User: The target is the MTTase N-terminal domain of tRNA-2-methylthio-N(6)-dimethylallyladenosine synthase from Chlorobium chlorochromatii.
Target sequence: DAFYIHTFGCQMNQADSGIMTAILQNEGYVAASNEADAGIVLLNTCAVREHATERVGHLLQHLHGRKKRSKGRLLVGVTGCIPQYEREVLFKNYPVVDFLAGPDTYRSLPLLIKQVQQ
Starting binder, a nanobody numbered sequentially from its first residue: QVQLVESGGGVVQTGDSLMLSCTVSGHTSSVIFVGWFRQTPRKQREFVAAIKWKKGNTIYGNSVKGRFTVSRDNAKNMVYLRMNSLKPEDTAVYFCAVQTRFYGLMQDPDAYIYWGQGTQVTVSS

Folding the sequences together gives this model.
């Protein structure tokens, strides 16, 4: 019910995180002030650079440990422009990730979350 | 890897019913969603229906809601599309497709990574 968005990269990703926040809040989700208080965590990434990929990977490993301690209650999504050839690799390398959402899906994010949870 | 084979297409009259089948093989334990899509030569691929492989939850495209039913038989690795009250505008090649990860929405064809070859359905006036 509470969500938190980690935003990586440029001003465009910051704006997209604002849009996703508004969409989720309009559907009754609550923006958590701390990632630790959120049951839904989104990682919003822009075009992949070496440092951004490393930071994303470290965060996903942290969330992996958190998800194990919460008996799988944590939902983790990666949003942004992930090239198609990297999508399967992302899931293989980071089992903590529950779903992906590209920019065309942001306005339907509540529906996607419901589809993943059901 | 997952393989898909559609069957059951054909030529029918307006108002008829028809049932399509999709055989799902390979790594079927990884299947999350099976979706049906349809395509005419001049239009984008249209979402028809989808079913969550394990739980059976369904979703339908607006143009087919109330007329079409998607179901599955996991013991036989089959998904079915029962099409009632067929209209000429239902004429299309019908494809089944699979998501093995949540790449996007159940209705989004770009979220499906394995596709069958399609079966033609033609509805005459």
């Amino acid at each position: 019910d509470a969500f938190y968005i980690h935003t990586f990269g440029c001003q465009m990703n910051q704006a997209d995180s604002g849009i996703m926040t508004a969409i989720l809040q309009n559907e009754g989700y609550v923006a958590a002030s701390n990632e630790a208080d959120a049951g839904i965590v989104l990682l919003n990434t822009c075009a992949v650079r070496e440092h951004a990929t490393e930071r994303v990977g470290h965060l996903l490993q942290h969330l992996h440990g958190r998800k194990k301690r919460s008996k799988g209650r944590l939902l983790v999504g990666v949003t942004g422009c992930i090239p198609q050839y990297e999508r399967e690799v992302l899931f293989k390398n980071y089992p903590v990730v529950d779903f992906l959402a590209g920019p065309d899906t942001y306005r339907s994010l509540p529906l996607l979350i419901k589809q993943v949870q059901q | 890897q997952v393989q898909l084979v559609e069957s059951g297409g054909g030529v029918v009259q307006t108002g008829d019913s028809l049932m399509l089948s999709c055989t799902v093989s390979g790594h079927t334990s990884s299947v999350i969603f099976v979706g049906w899509f349809r395509q005419t030569p001049r239009k984008q691929r249209e979402f028809v229906a989808a079913i969550k492989w394990k739980k059976g939850n369904t979703i339908y495209g607006n143009s087919v809601k109330g007329r079409f039913t998607v179901s599955r038989d996991n013991a036989k690795n089959m998904v079915y599309l029962r099409m009632n009250s067929l209209k000429p505008e239902d004429t299309a090649v019908y494809f089944c497709a699979v998501q093995t990860r949540f790449y996007g929405l159940m209705q989004d064809p770009d979220a499906y990574i394995y596709w069958g070859q399609g079966t033609q359905v033609t509805v005459s006036s």
Every structure and every binding outcome discussed here is computed, not measured.
True or false: the K52->L, Q107->E variant binds the target less tightly than the starting design does.

Advisor: True; it is predicted to bind much less tightly, so the start stays the running best. K52, in CDR2, hydrogen-bonds through its side chain to the backbone of the target's Q115 and Q118. L52 only grazes Q118. Q107, in CDR3, hydrogen-bonds to the target's Q115, and E107 has no steady contact in its place. Leucine's side chain cannot hydrogen-bond, which probably accounts for part of the loss, though the two edits are not separated.

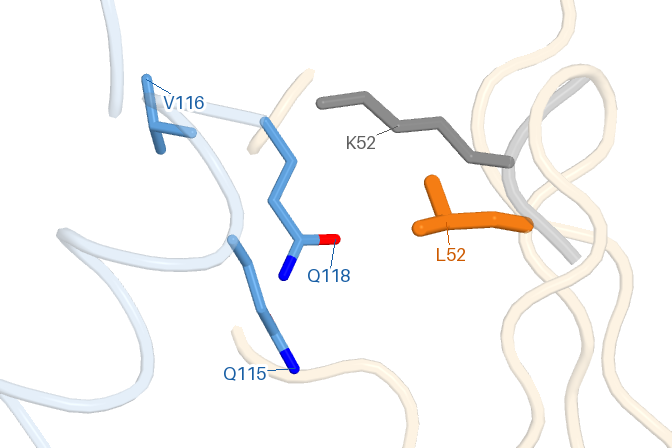
Close-up of K52->L, with the old side chain in gray, the new one in orange and the target's Q115, V116 and Q118 in blue. Only one of the repeated predictions is pictured each time, with dashes for its possible hydrogen bonds; the discussion ignores those that don't recur across predictions.

User: Predict the consequence of R101->W with F102->H, both in CDR3, for target engagement.

Advisor: Weaker engagement is predicted, by a clear margin, and the running best is unchanged. R101 lies against the target's F91; W101 reaches both F91 and E88. H102 keeps what F102 had: contact with the target's F99 and V116, and a backbone-to-backbone hydrogen bond with L100. Nearby, Y103 shifts from F91 toward R87 and L100, and K55 loses its contact with Q118. Histidine's ring is smaller and more polar than phenylalanine's, so it may suit F99 and V116 less well, but the contacts alone don't settle the matter.

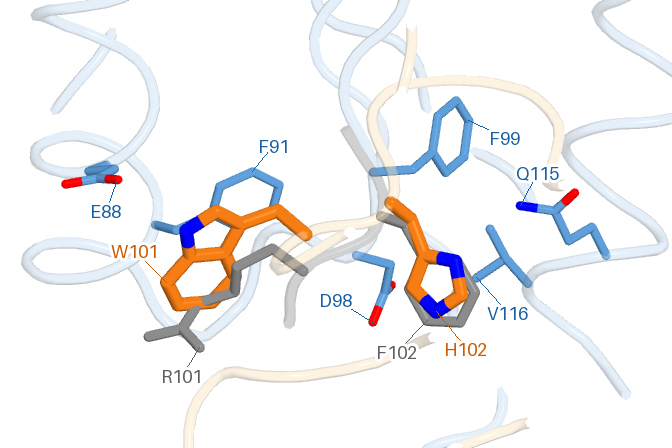
Close-up of R101->W and F102->H beside the target's E88, F91, D98, F99, Q115 and V116.

User: A basic question: what does combining K55->F, F102->L and L105->D do to affinity for the target?

Advisor: It reduces it, and the predicted drop is large; the edits are not kept. In the running best, K55 in CDR2 hydrogen-bonds to the backbone of the target's Q118 and lies along that residue. F102 covers F99 and V116, while L105 nestles against T105, S108, L111 and L112. The model cannot place this variant with confidence, so its new contacts can't be read. One likely problem is D105, which brings a negative charge to the target's L111 and L112, but any of the edits could contribute.

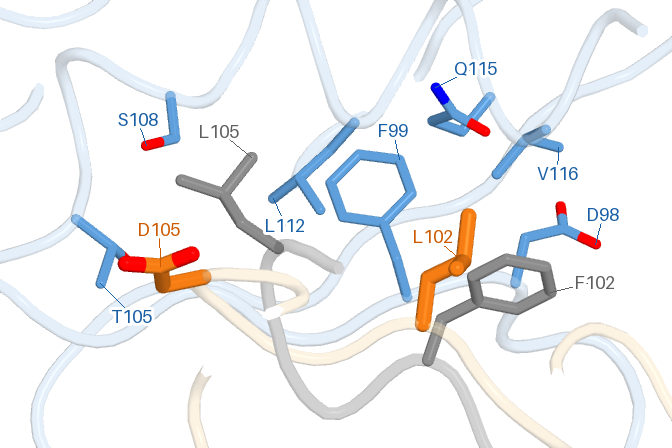
Close-up of F102->L and L105->D, with the target's D98, F99, T105, S108, L112, Q115 and V116.

User: True or false: the F102->R, Y103->H variant binds less tightly than the running best does.

Advisor: True; the prediction is much weaker binding, and the running best stands. F102 rests on the target's F99 and V116. Its neighbor Y103 touches R87 and F91 and hydrogen-bonds to E88. Neither replacement has a reliable modelled position. R102 would put a positive charge where the target offers nonpolar side chains, a plausible reason for the drop, although H103 changes at the same time.

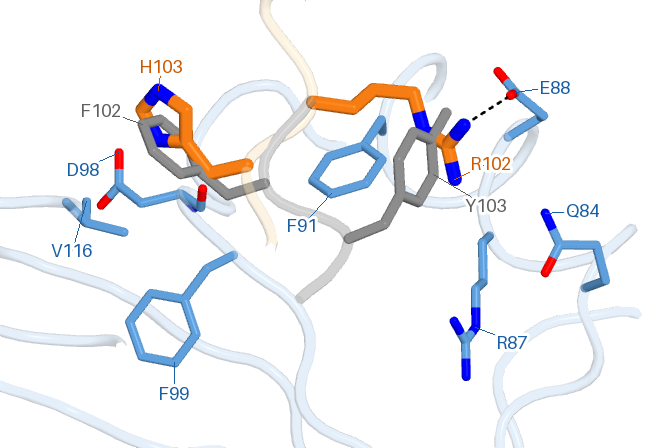
Close-up of F102->R and Y103->H, with the target's Q84, R87, E88, F91, D98, F99 and V116.

User: What would you predict for target engagement from F102->Y, Y103->E and Q107->R together?

Advisor: Probably weaker engagement, by a plain margin, so the running best carries on unchanged. Y102 preserves F102's contacts with the target's F99 and V116 and its backbone bond with L100. E103 gains a salt bridge with R87 and touches F91 and L100, but the hydrogen bond Y103 made to E88 is gone. R107 also loses Q107's hydrogen bond to Q115. E103 brings a negative charge near the target's own E88, which may offset the gain at R87; the edits' separate effects remain unknown.

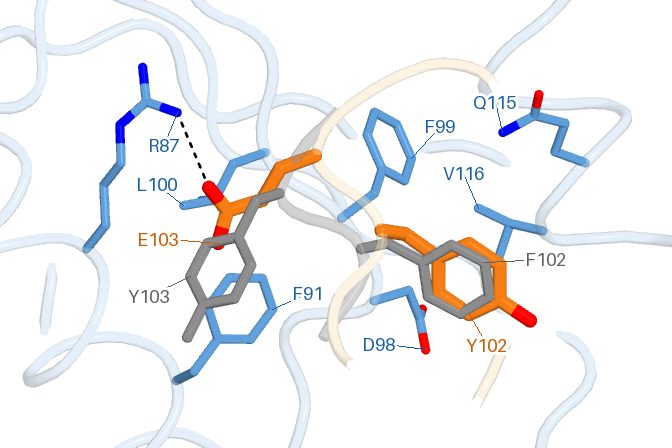
Close-up of F102->Y and Y103->E, with the target's R87, F91, D98, F99, L100, Q115 and V116.

User: This may be elementary, but what do R101->L, L105->Y and M106->S do to affinity as a set?

Advisor: They lower it, by a large predicted amount, and none is carried forward. R101 sits against the target's F91, and L105 against T105, S108, L111 and L112. M106 lies on Q115 and also hydrogen-bonds to it through its own backbone. The variant's placement is too uncertain to show which of these contacts survive. Serine is much smaller than methionine, so S106 probably covers Q115 less well, but the loss can't be assigned to one edit.

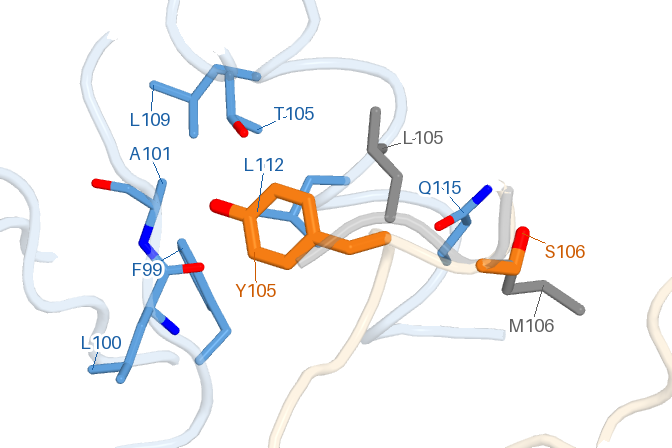
Close-up of L105->Y and M106->S, the variant laid onto the earlier design's pose, with the target's F99, L100, A101, T105, L109, L112 and Q115.

User: True or false: with F102->R, Y103->R and G104->I, the variant binds less tightly than the running best.

Advisor: True, and the predicted loss is large; the running best remains in place. F102 and Y103 hold the contacts already described, while G104 only grazes the target's L100, L112 and Q115. No trustworthy new contacts emerge from the model. R103 would place a positive charge near the target's R87, where repulsion is likely, but the three edits can't be told apart.

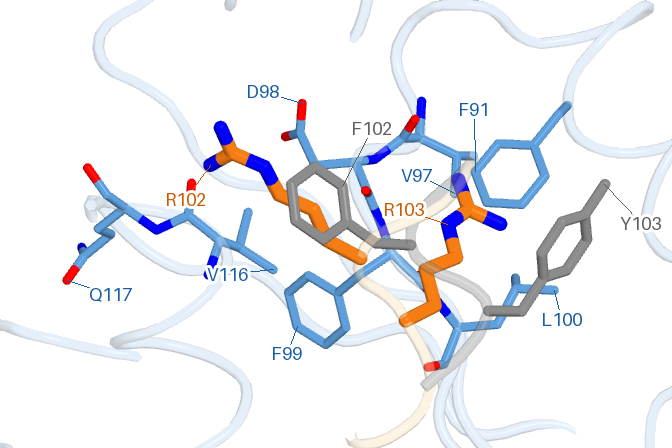
Close-up of F102->R and Y103->R, the variant laid onto the earlier design's pose, with the target's F91, V97, D98, F99, L100, V116 and Q117.

User: Predict what V31->I, in CDR1, and L105->V do to target engagement.

Advisor: Stronger engagement is predicted, a plain improvement, so this variant becomes the running best, with I31 and V105. Neither V31 nor I31 has a steady target contact. V105 keeps the target's L111 and L112 but gives up T105 and S108. Meanwhile F102 gains contact with L112 and Q115, while K52 loses its bond to Q115's backbone and K55 its packing against Q118. Valine is still hydrophobic, which suits the leucines, but these mixed changes don't clearly explain the gain.

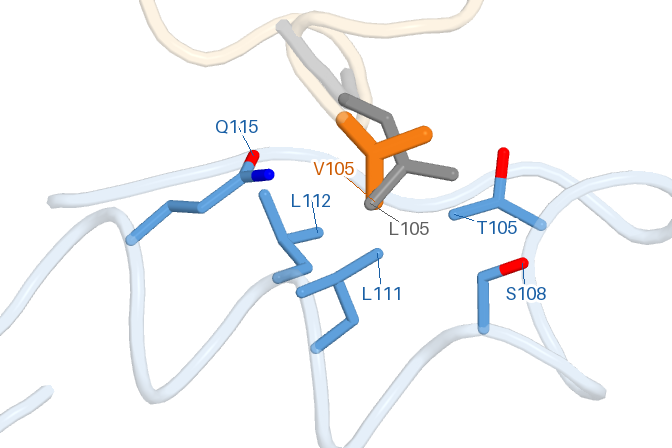
Close-up of L105->V, with the target's T105, S108, L111, L112 and Q115.

User: Now from that design: what do Q99->G, V105->L and I113->R, all in CDR3, do to affinity?

Advisor: They raise it, by a plain predicted margin, and all three carry forward. Residue 99 has no steady target contact before or after. L105 keeps the target's L111 and L112 and regains S108. I113 had no steady contact, whereas R113 forms a salt bridge with E88. K52 also recovers its bond to Q115's backbone. The new pairing of opposite charges at E88 is a likely contributor, but no variant isolates it.

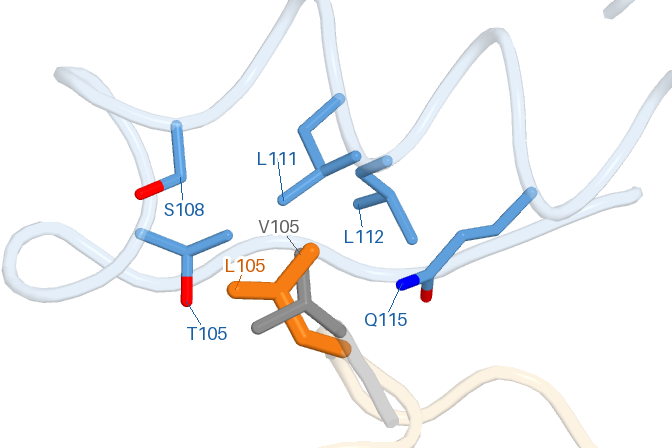
Close-up of V105->L, with the target's T105, S108, L111, L112 and Q115.

User: True or false: the F102->I, L105->G variant binds less tightly than this running best does.

Advisor: True; much weaker binding is predicted, and both edits are dropped. F102 covers the target's F99, Q115 and V116, and L105 covers S108, L111 and L112. The variant has no dependable modelled pose. Isoleucine is hydrophobic but lacks an aromatic ring, and that may matter beside F99; G105 could be equally to blame.

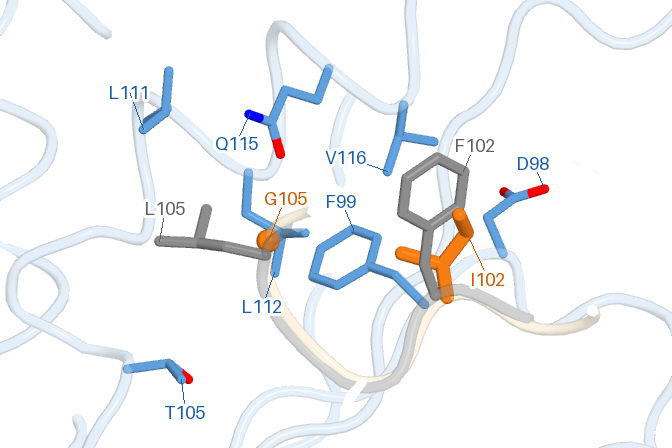
Close-up of F102->I and L105->G, with the target's D98, F99, T105, L111, L112, Q115 and V116.

User: What consequence do you predict for I59->F in CDR2, together with F102->L and Q107->R in CDR3?

Advisor: Much weaker engagement, so the running best is retained. F59 gains contact with the target's Q118, where I59 only grazed Q115. L102 still touches F99 and V116 and keeps the backbone bond with L100, but loses Q115. R107 gives up Q107's hydrogen bond to Q115 and merely brushes S108. Losing the aromatic ring at 102 may again be costly, though the surviving contacts don't fully explain so large a drop.

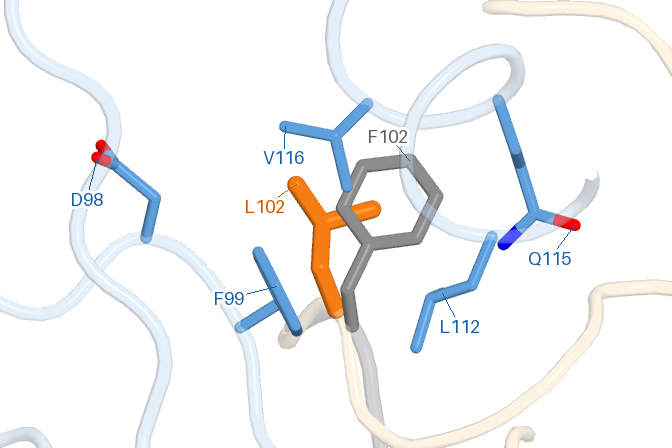
Close-up of F102->L, with the target's D98, F99, L112, Q115 and V116.

User: And what do F102->Y, Q107->E and A111->S do to affinity for the target?

Advisor: They increase it, by a plain predicted margin, and the running best now carries Y102, E107 and S111. Y102 keeps F102's contacts with the target's F99, Q115 and V116 and its backbone bond with L100, then adds a hydrogen bond to Q115's backbone. E107 maintains the hydrogen bond to Q115, and residue 111 has no steady contact either way. Tyrosine's combination of aromatic ring and hydroxyl probably helps here, but the edits arrive together.

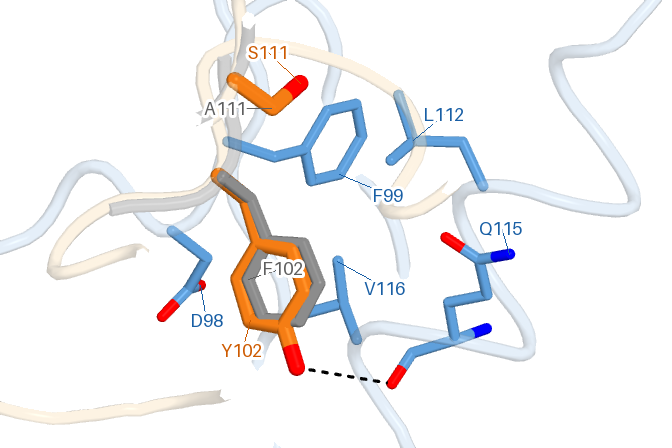
Close-up of F102->Y and A111->S, with the target's D98, F99, L112, Q115 and V116.

User: True or false: adding K55->T, Y102->P and G104->D gives a variant that binds less tightly than the running best.

Advisor: True; the computed loss is large, and the edits are not adopted. K55 bonds to Q118's backbone, Y102 joins aromatic contact to hydrogen bonding, and G104 grazes the target's L100 and L112. The model gives no dependable view of the replacements. Proline has neither tyrosine's aromatic ring nor its hydroxyl, a probable handicap, but T55 and D104 may also do harm.

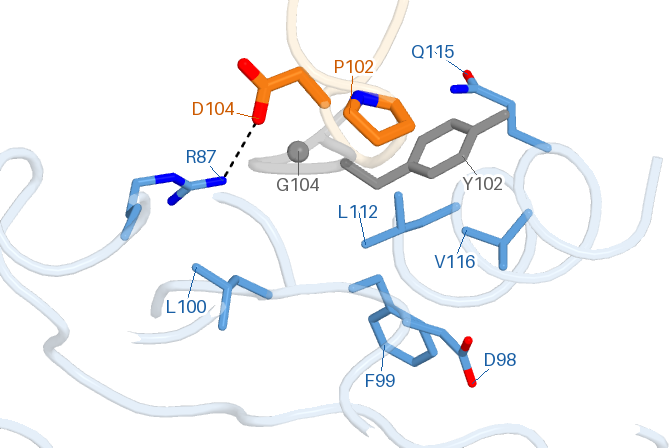
Close-up of Y102->P and G104->D, with the target's R87, D98, F99, L100, L112, Q115 and V116.

User: Predict how Y102->F, Y103->L and L105->G change target engagement.

Advisor: They probably weaken it greatly, so the running best holds. F102 keeps the contacts with the target's F99, Q115 and V116 and gains L112, but loses the hydrogen bond to Q115's backbone. L103 touches F91 and L100, without Y103's contact with R87 or hydrogen bond to E88. G105 only grazes L112 and Q115. Glycine has no side chain to cover the target's leucines, a likely part of the loss, though not a proven one.

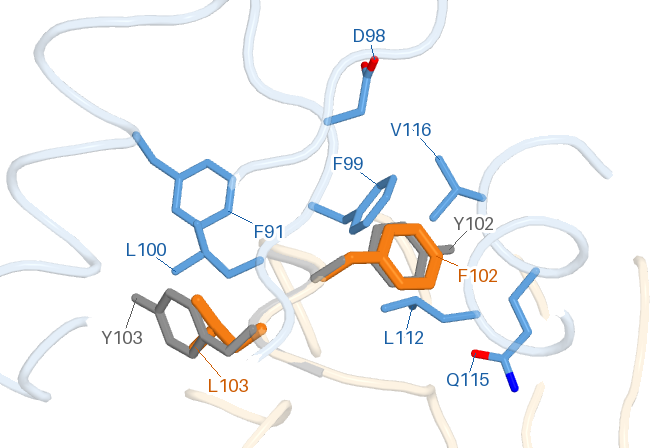
Close-up of Y102->F and Y103->L, with the target's F91, D98, F99, L100, L112, Q115 and V116.

User: What do R101->K, Y102->D and D110->S do to affinity?

Advisor: They reduce it, again by a large predicted amount, and the running best is unchanged. There, R101 lies against the target's F91 and E88 and forms a salt bridge with E88, while D110 hydrogen-bonds to R87 through its backbone. The variant cannot be positioned confidently. D102 replaces an aromatic ring with a negative charge beside F99 and V116, a probable weakness, but K101 and S110 are not tested apart from it.

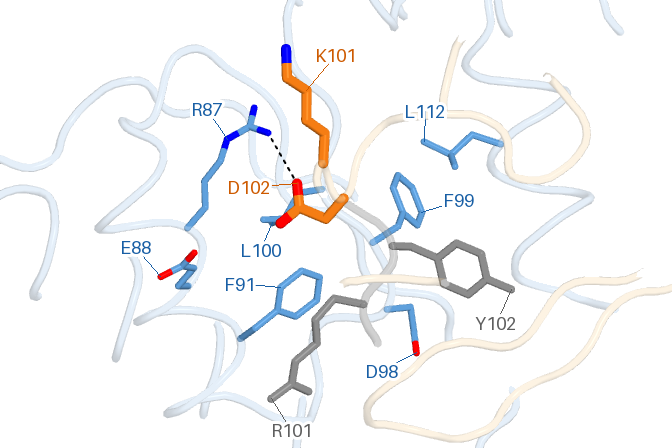
Close-up of R101->K and Y102->D, with the target's R87, E88, F91, D98, F99, L100 and L112.

User: Which design is the overall best, and how does it compare with the start?

Advisor: It is the variant that brought in Y102, E107 and S111, built on the earlier I31, G99 and R113, with L105 back as in the start. It is predicted to bind far better than the starting design.
Overall best sequence: QVQLVESGGGVVQTGDSLMLSCTVSGHTSSIIFVGWFRQTPRKQREFVAAIKWKKGNTIYGNSVKGRFTVSRDNAKNMVYLRMNSLKPEDTAVYFCAVGTRYYGLMEDPDSYRYWGQGTQVTVSS

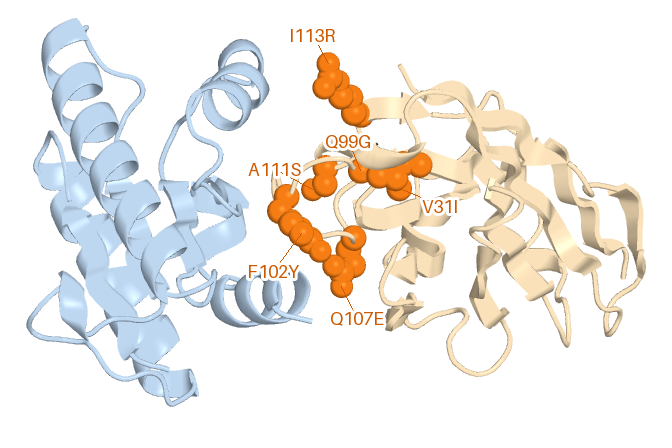
The whole final complex, with the target in pale blue, the binder in pale orange and the side chains that differ from the start as orange spheres.

User: So what does this target want from a binder?

Advisor: The predictions favor a CDR3 that presents an aromatic side chain at 102 to the target's F99 and V116. Tyrosine looks best, since it can also bond to Q115's backbone; phenylalanine served the earlier designs. Histidine, aliphatic, charged and proline replacements all appeared in weaker variants. At 103, keep tyrosine for R87, F91 and E88. At 105, keep leucine or valine against L111 and L112, and avoid aspartate, glycine and probably tyrosine.

Around the target's E88, positive charge is favored: arginine at 101 and 113. In CDR2, lysines at 52 and 55 suit the exposed backbone of Q115 and Q118. M106 is worth keeping against Q115. At 107, glutamine or glutamate can bond to Q115, though glutamate lost that contact alongside K52->L; arginine lost it both times.

Most of these lessons come from edits made together, so they are leads rather than isolated effects. The safest course the predictions support is to preserve the aromatic, hydrophobic and charged contacts together, and to avoid putting charge against F99 and V116 or removing the side chain that covers the leucines.